# Interface mutations in an antibody Fv against a DUF7344 protein

The target was a DUF7344 domain-containing protein from Natrialbaceae: MSNVPSESSKNGSDTVDTALEALSHVHRFQLLQSLCEEDPQEAVIASVTDSVERGRDVKSVQIELYHLHLPKLEEAGFIEWEREHDQVSKGPNFDTIEKLLERLSEGRNRELLFN

Starting Fv, numbered sequentially along each chain: VH: EVQLVESGGGLVQPGGSLRLSCEASEINFEYYWYNWVRQAPGKGLEWVSIIDVDGDTNYADSVKGRFTISRDNSKNTMYLQMNSLRAEDTAVYYCARNNPSVGRLFWGQGTLVTVSS VL: QSVLTQPPSVSAAPGQKVTISCSGSSSNAGAYGVSWYQQLPGTAPKLLIYDNNKRPSGIPDRFSGSKSGTSATLGITGLQTGDEADYYCGTDDLSASRSVFGGGTKLTVL

Predicted complex (target, then binder):
Amino acid sequence: MSNVPSESSKNGSDTVDTALEALSHVHRFQLLQSLCEEDPQEAVIASVTDSVERGRDVKSVQIELYHLHLPKLEEAGFIEWEREHDQVSKGPNFDTIEKLLERLSEGRNRELLFN
Amino acid sequence: EVQLVESGGGLVQPGGSLRLSCEASEINFEYYWYNWVRQAPGKGLEWVSIIDVDGDTNYADSVKGRFTISRDNSKNTMYLQMNSLRAEDTAVYYCARNNPSVGRLFWGQGTLVTVSS
Amino acid sequence: QSVLTQPPSVSAAPGQKVTISCSGSSSNAGAYGVSWYQQLPGTAPKLLIYDNNKRPSGIPDRFSGSKSGTSATLGITGLQTGDEADYYCGTDDLSASRSVFGGGTKLTVL
């Protein structure tokens, strides 16, 4: 029973675990990393960029991004997703993502995370 | 903010042909999916056809082999070529952008096609 | 036959509450967000609810939506005579590369 309502008030280890899970999929990683460089973004453009970089067809990336990944990231507070204008921006919990991405770039080959 | 404007409707005899156009006022037209949806007088909404970002298409059974959806990304325009028209094709035809996860947030105002002798 | 099932009509008095159901399957309403559209006579459909329970800008909060499993519900409170319209649910079946709609529900405000 996870009735503890203040997930946002928990210590940093629960937030870090959630952020690591968010970063554990290549399409979520790509979007979160790109938000560090450009905020906000149109999700449809992000899907095309991801498709080109990953060598996947755009339709498949769009289906996964919009129906699986964006809702998951929004629920965790890592993004804010304004659907009418198709805009994705950094959410209230995004600072944890930035910290983890900085750590990964300092000491690790990010490509090994997804091979 | 997004505007979709259908045109090309009119009166046509059974067995005739007509081409509908849908011009969009958006800068990322090439990355969205677009639909035709029709509504016969006094009837409900009927999905007709879709074209996706890769140019792949699908059709309702009632129009397969007779209708062809296409897009011209350089003109921000989608088309529906309708051949071998029948009286039951009489409807208002709407174009709609398929917004991922929102569905058809943006609809045109429709263009009337009447198939009658 | 419509792919999504709606009651053909519902009615209620001004100021009352009404709900309209929409029943689908695991491949459509169970997998993708459900939208609701209002169609006043002689007009194009207007989006009321998207992604099961979200309202676009300009839609008053007396319109609400929910989904449980493969069934969705549109709720309307504080009924007004101007709410008399046809209401459609719709969703996608992207595995089949198509959109699906309900047959529509005529709302009468008595």

All structures and binding outcomes here were computed, and none was measured in an experiment.

## CDR-H1 and the surrounding loops

With VH Tyr32 to Arg, VH Asp56 to Tyr and VL Pro56 to Leu introduced, predicted affinity fell sharply. VH Tyr32 had rested on target Val44 and hydrogen-bonded to target Asp86, VH Asp56 had formed a salt bridge with target Lys59, and VL Pro56 had only grazed target Glu84. Losing those polar contacts may have hurt, but the variant could not be placed reliably. The starting Fv remained the working design.

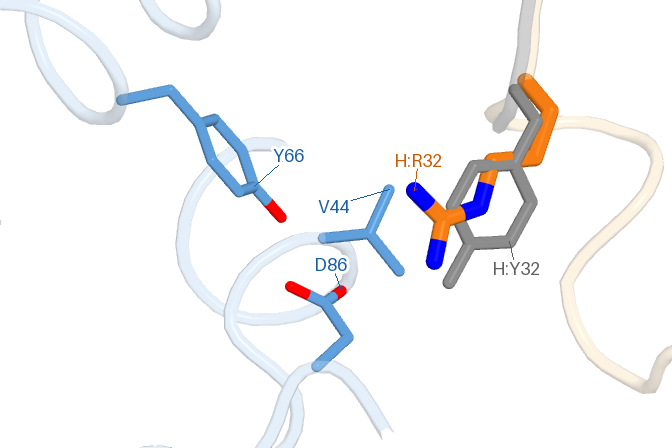
VH Tyr32 to Arg, overlaid on the earlier pose, with the old side chain gray, the new one orange, and target Val44, Tyr66 and Asp86 blue. Each close-up shows one of several predicted models, with close polar atoms joined by dashes; the discussion ignores those that don't recur across predictions.

Modeling suggested that VL Leu94 to Tyr loosened binding relative to the working design. The CDR-L3 leucine had made a hydrophobic contact with target Ile63. A larger ring with a polar tip may have fitted poorly there, although no dependable pose emerged to show it. Leucine stayed.

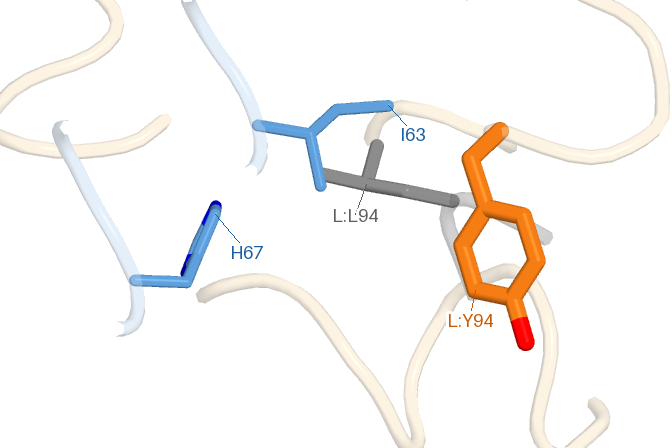
VL Leu94 to Tyr, with target Ile63 and His67.

Carrying VH Tyr31 to Lys and VL Ser57 to Lys, the Fv was expected to bind more weakly than the working design. VH Tyr31 had covered target Val44, Ile45 and Val48, its backbone bonding to target Gln62, while VL Ser57 had hydrogen-bonded to target Glu84. A charge beside the hydrophobic patch or the loss of the serine hydroxyl could have been responsible, but the new pose was uncertain. Neither mutation was kept.

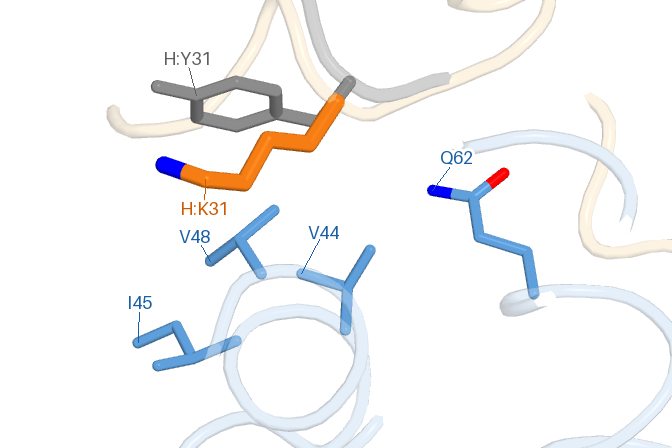
VH Tyr31 to Lys, with target Val44, Ile45, Val48 and Gln62.

With the working design as the baseline, VH Tyr32 to Glu left predicted affinity about level. The contacts with target Val44 and Asp86 disappeared, and the glutamate found no lasting partner. The Fv also sat differently, so this step did not show that an acid suited the original site. Tyrosine was retained.

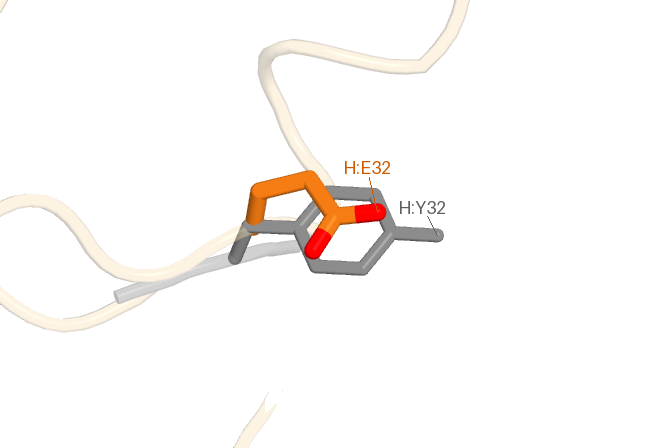
VH Tyr32 to Glu, with the earlier Fv overlaid on the new pose.

## CDR-H3, CDR-H1 and the target's helices

With VH Pro100 to Leu introduced, predicted affinity rose. The CDR-H3 proline had only brushed target Tyr66, whereas leucine lay against target Gln62 and Tyr66 and made a backbone hydrogen bond to target His67. Leucine reaches farther and frees the backbone from proline's ring, which plausibly allowed these contacts. Although VH Tyr32 lost its bond to target Asp86, this variant became the working design.

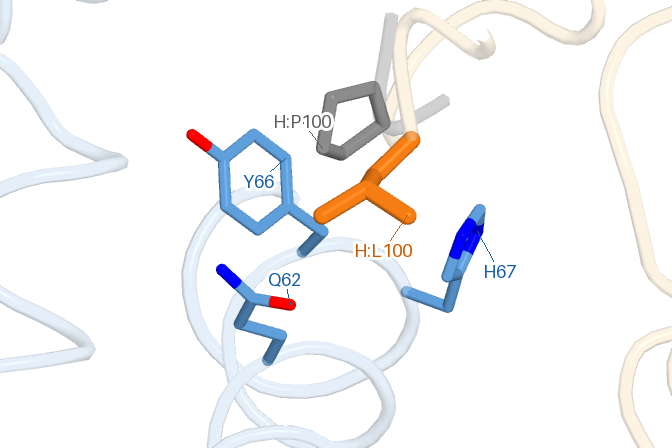
VH Pro100 to Leu, with target Gln62, Tyr66 and His67.

The modeled complex suggested that VH Glu30 to Arg, VH Tyr31 to Gly and VH Val102 to Thr together tightened binding. VH Glu30 had lacked a stable partner, but arginine leaned on target Val48, bonded to its backbone and formed a salt bridge with target Glu53. VH Gly31 gave up the ring's hydrophobic contacts while keeping the backbone bond to target Gln62. VH Thr102 settled against target Arg83, which valine had scarcely reached.

Elsewhere, VH Tyr32 regained its bond to target Asp86, while losses included the salt bridge from VL Asp51 to target Arg83. Replacing an acid with a base may have suited this acidic target, but no mutation was tested alone. All three were carried forward.

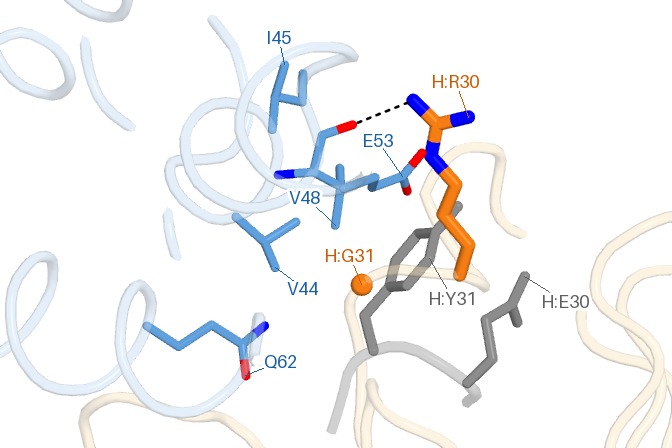
VH Tyr31 to Gly and VH Glu30 to Arg, with target Val44, Ile45, Val48, Glu53 and Gln62.

Carrying VH Gly31 to Ser and VH Tyr32 to Ile, the Fv was predicted to be a much weaker binder than the working design. The glycine had bonded to target Gln62, and the tyrosine had touched target Val44 while bonding to target Glu42 and Asp86. The pose changed, and neither replacement held a contact. The loop may have missed glycine's flexibility, tyrosine's hydroxyl or both, and the pair was dropped.

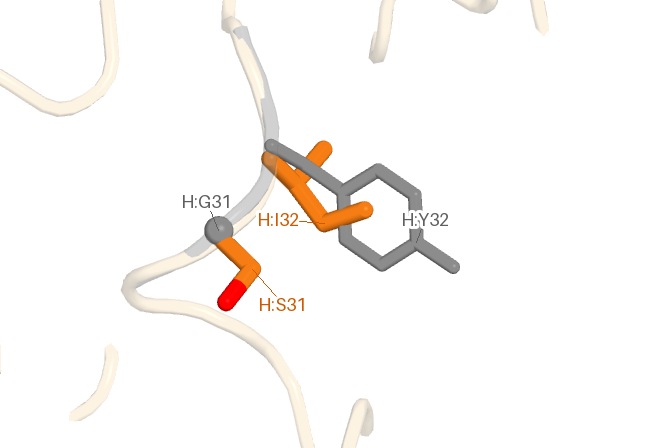
VH Tyr32 to Ile and VH Gly31 to Ser, with the earlier Fv overlaid on the new pose.

## CDR-L2 beside target Glu84

Against the working design, VL Pro56 to Glu kept computed affinity near baseline. Proline had made only glancing contact with target Glu84, and glutamate put a like charge beside it. A flexible side chain screened by solvent might explain why this cost so little. The mutation was not adopted.

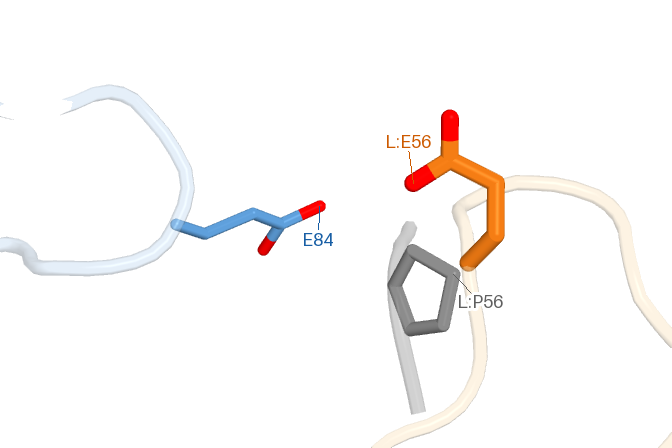
VL Pro56 to Glu, with target Glu84.

## Across the VH loops

With VH Arg30 to Trp and VH Asp54 to Tyr introduced, predicted affinity dropped steeply. The arginine had engaged target Val48 and Glu53. The CDR-H2 aspartate, despite lying near target Asp57, had bonded to the backbone of target Val58 and Lys59 and paired with that lysine's charge. Bulky aromatics probably could not reproduce these interactions, though the variant had no trustworthy pose. Both were discarded.

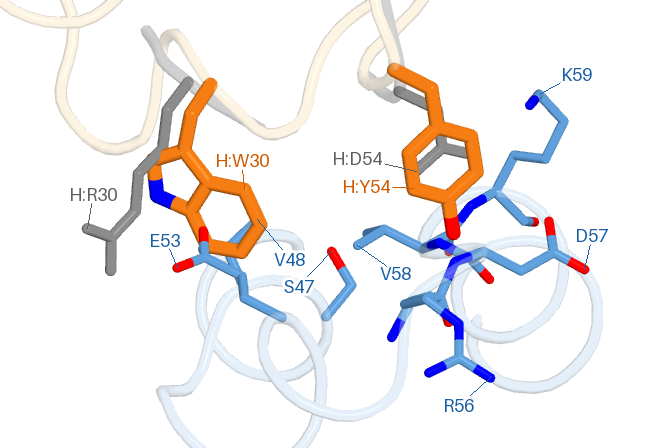
VH Asp54 to Tyr and VH Arg30 to Trp, overlaid on the earlier pose, with target Ser47, Val48, Glu53, Arg56, Asp57, Val58 and Lys59.

The modeled complex suggested that VH Asn28 to Glu, VH Ser101 to Gln and VH Phe106 to Asn greatly loosened binding. VH Asn28 had bonded to target Glu42 and rested on target Val44 and Ile45, VH Ser101 had sat against target Tyr66 and Trp81, and VH Phe106 had skimmed target Glu84. In the altered pose, the glutamine just reached target Asp57 and Lys59, and the other two had no stable contact. Repulsion from target Glu42 was one possible cause. The working design stood.

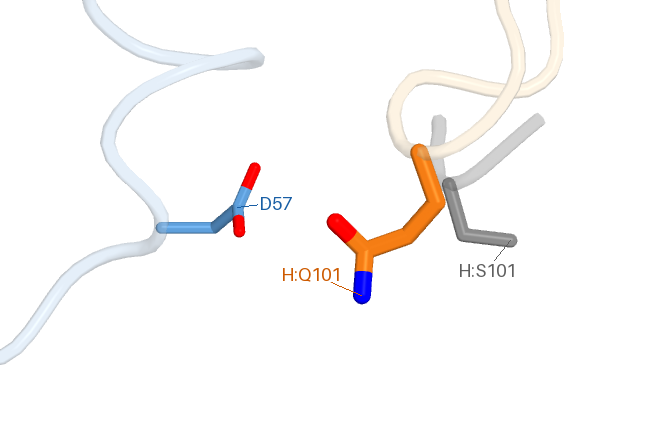
VH Ser101 to Gln near target Asp57, with the earlier Fv overlaid on the new pose.

## VL, CDR-H3 and the region around target Arg83

Carrying VL Ala29 to Val and VL Asp92 to Trp, the Fv was predicted to bind more strongly than the working design. Neither position, in CDR-L1 and CDR-L3 respectively, consistently touched the target before or after. However, VH Ser101 gained hydrogen bonds to target Trp81 and Asp86 and contact with target Arg83, while the salt bridges from VH Arg30 to target Glu53 and VH Asp54 to target Lys59 disappeared. The benefit was presumably indirect, perhaps through repositioning of CDR-H3. Both mutations joined the working design.

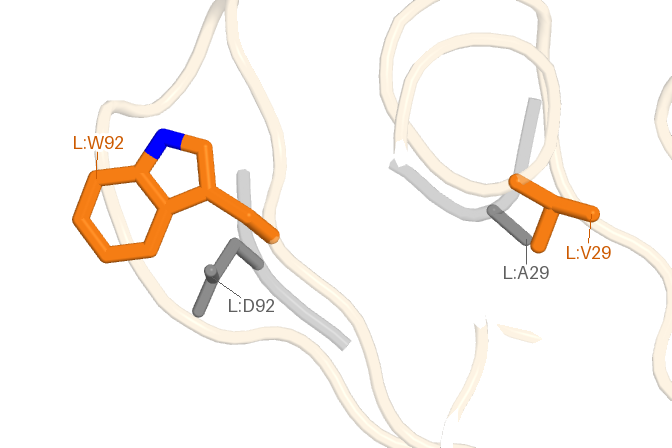
VL Ala29 to Val and VL Asp92 to Trp.

From that baseline, VH Asn99 to Asp, VL Tyr50 to Asp and VL Pro56 to Met greatly lowered predicted affinity. VH Asn99 had bonded to the backbone of target Arg83 and Glu84, but aspartate hardly reached the former. VL Asp50 lost the tyrosine's contact with target Glu84, although VL Met56 preserved the proline's. VH Ser101 also lost its new contacts. Added negative charge near target Glu84 and Asp86 may have disrupted this region, and the mutations were set aside.

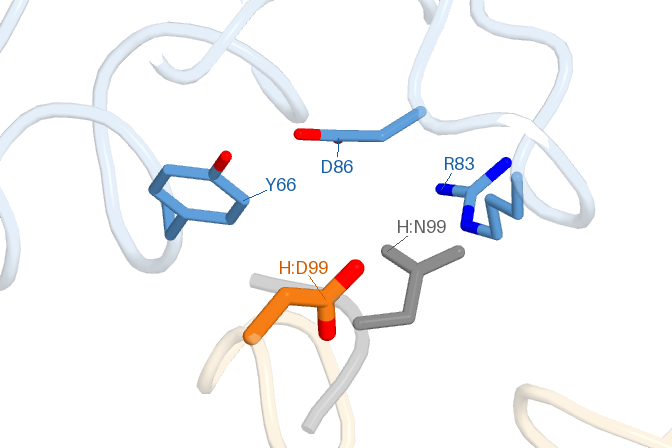
VH Asn99 to Asp, with target Tyr66, Arg83 and Asp86 and the earlier Fv overlaid on the new pose.

With VH Arg30 to Ser, VH Tyr32 to His and VH Ser101 to Ile introduced, computed affinity fell far below that of the working design. The shorter VH Ser30 scarcely met target Val48. VH His32 still engaged target Glu42 and Val44 but no longer bonded to target Asp86. VH Ile101 pressed against target Tyr66, Trp81, Arg83 and Asp86 without serine's hydrogen bonds. New salt bridges to target Lys59 and Glu42 formed elsewhere but apparently did not compensate. None of the mutations was kept.

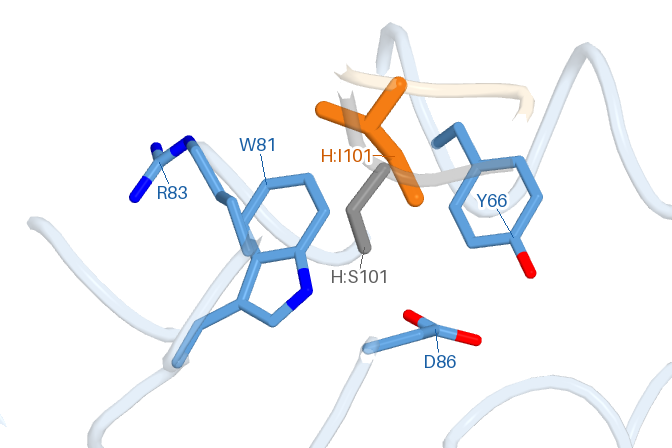
VH Ser101 to Ile, with target Tyr66, Trp81, Arg83 and Asp86.

The modeled complex suggested that VL Tyr50 to Gly alone loosened binding severely. This framework tyrosine had lain against target Glu84, and glycine offered nothing in its place. The ring probably supplied an important packing surface and may also have supported neighboring loops. Tyrosine stayed.

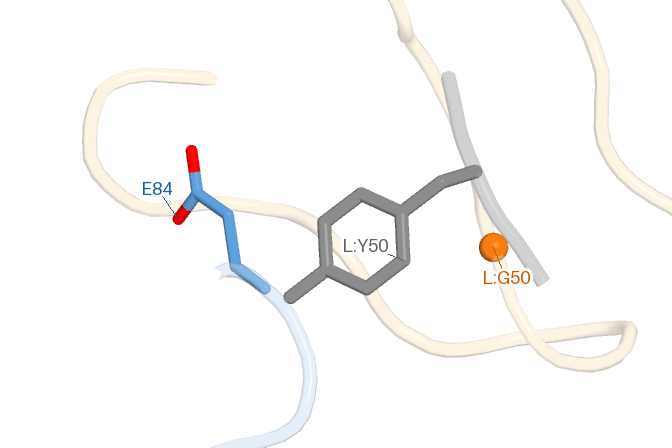
VL Tyr50 to Gly, with target Glu84.

## VH contacts at target Glu42, Tyr66 and Arg83

Carrying VH Asn28 to Ile, VH Asn99 to Met and VH Leu100 to Thr, the Fv was expected to bind far more weakly than the working design. VH Asn28 had bonded to target Glu42, VH Asn99 had bonded to the backbone of target Arg83 and Glu84, and VH Leu100 had rested on target Tyr66. Removing both amides and shortening the leucine plausibly undid these contacts, but the variant's placement was too uncertain to tell. It was not adopted.

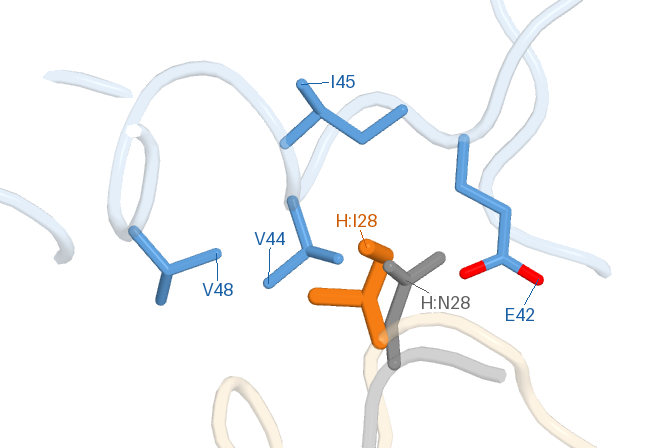
VH Asn28 to Ile, with target Glu42, Val44, Ile45 and Val48.

## The whole interface

The best design combined VH Glu30 to Arg, Tyr31 to Gly, Pro100 to Leu and Val102 to Thr with VL Ala29 to Val and Asp92 to Trp. Its predicted binding was far better than that of the starting Fv, and its interface was modeled with confidence.

Final sequence: VH: EVQLVESGGGLVQPGGSLRLSCEASEINFRGYWYNWVRQAPGKGLEWVSIIDVDGDTNYADSVKGRFTISRDNSKNTMYLQMNSLRAEDTAVYYCARNNLSTGRLFWGQGTLVTVSS VL: QSVLTQPPSVSAAPGQKVTISCSGSSSNVGAYGVSWYQQLPGTAPKLLIYDNNKRPSGIPDRFSGSKSGTSATLGITGLQTGDEADYYCGTWDLSASRSVFGGGTKLTVL

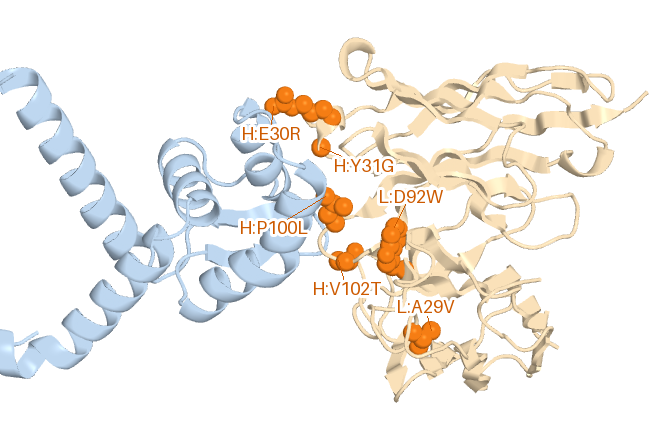
The final complex, with the target pale blue, the Fv pale orange and the side chains that differ from the start as orange spheres.

The predictions favored a CDR-H3 with a hydrophobic leucine at VH 100 against target Tyr66, flanked by compact polar residues: an amide at VH 99 for the backbone of target Arg83 and Glu84, a hydroxyl at VH 101 for target Trp81 and Asp86, and threonine at VH 102 against target Arg83. They also favored the ring of VL Tyr50 on target Glu84 and, away from direct contact, the pair VL Val29 and Trp92. Of these, only VH Leu100 and VL Tyr50 were supported by single mutations.

Along the target's helices, the favored design had an amide at VH 28 for target Glu42, a long arginine at VH 30 on target Val48, glycine at VH 31 bonding to target Gln62, and tyrosine at VH 32 bridging target Glu42 and Asp86. VH Trp33 and Val53 gave target Lys59 a nonpolar surface, VH Asp52 met its charge, and VH Asp54 bonded to the adjoining backbone.

The predictions went against removing the VL Tyr50 ring and against tyrosine at VL 94. They also disfavored combinations that put acids at VH 28, VH 99 or VL 50, or that traded hydrogen-bonding side chains for bulky or nonpolar ones.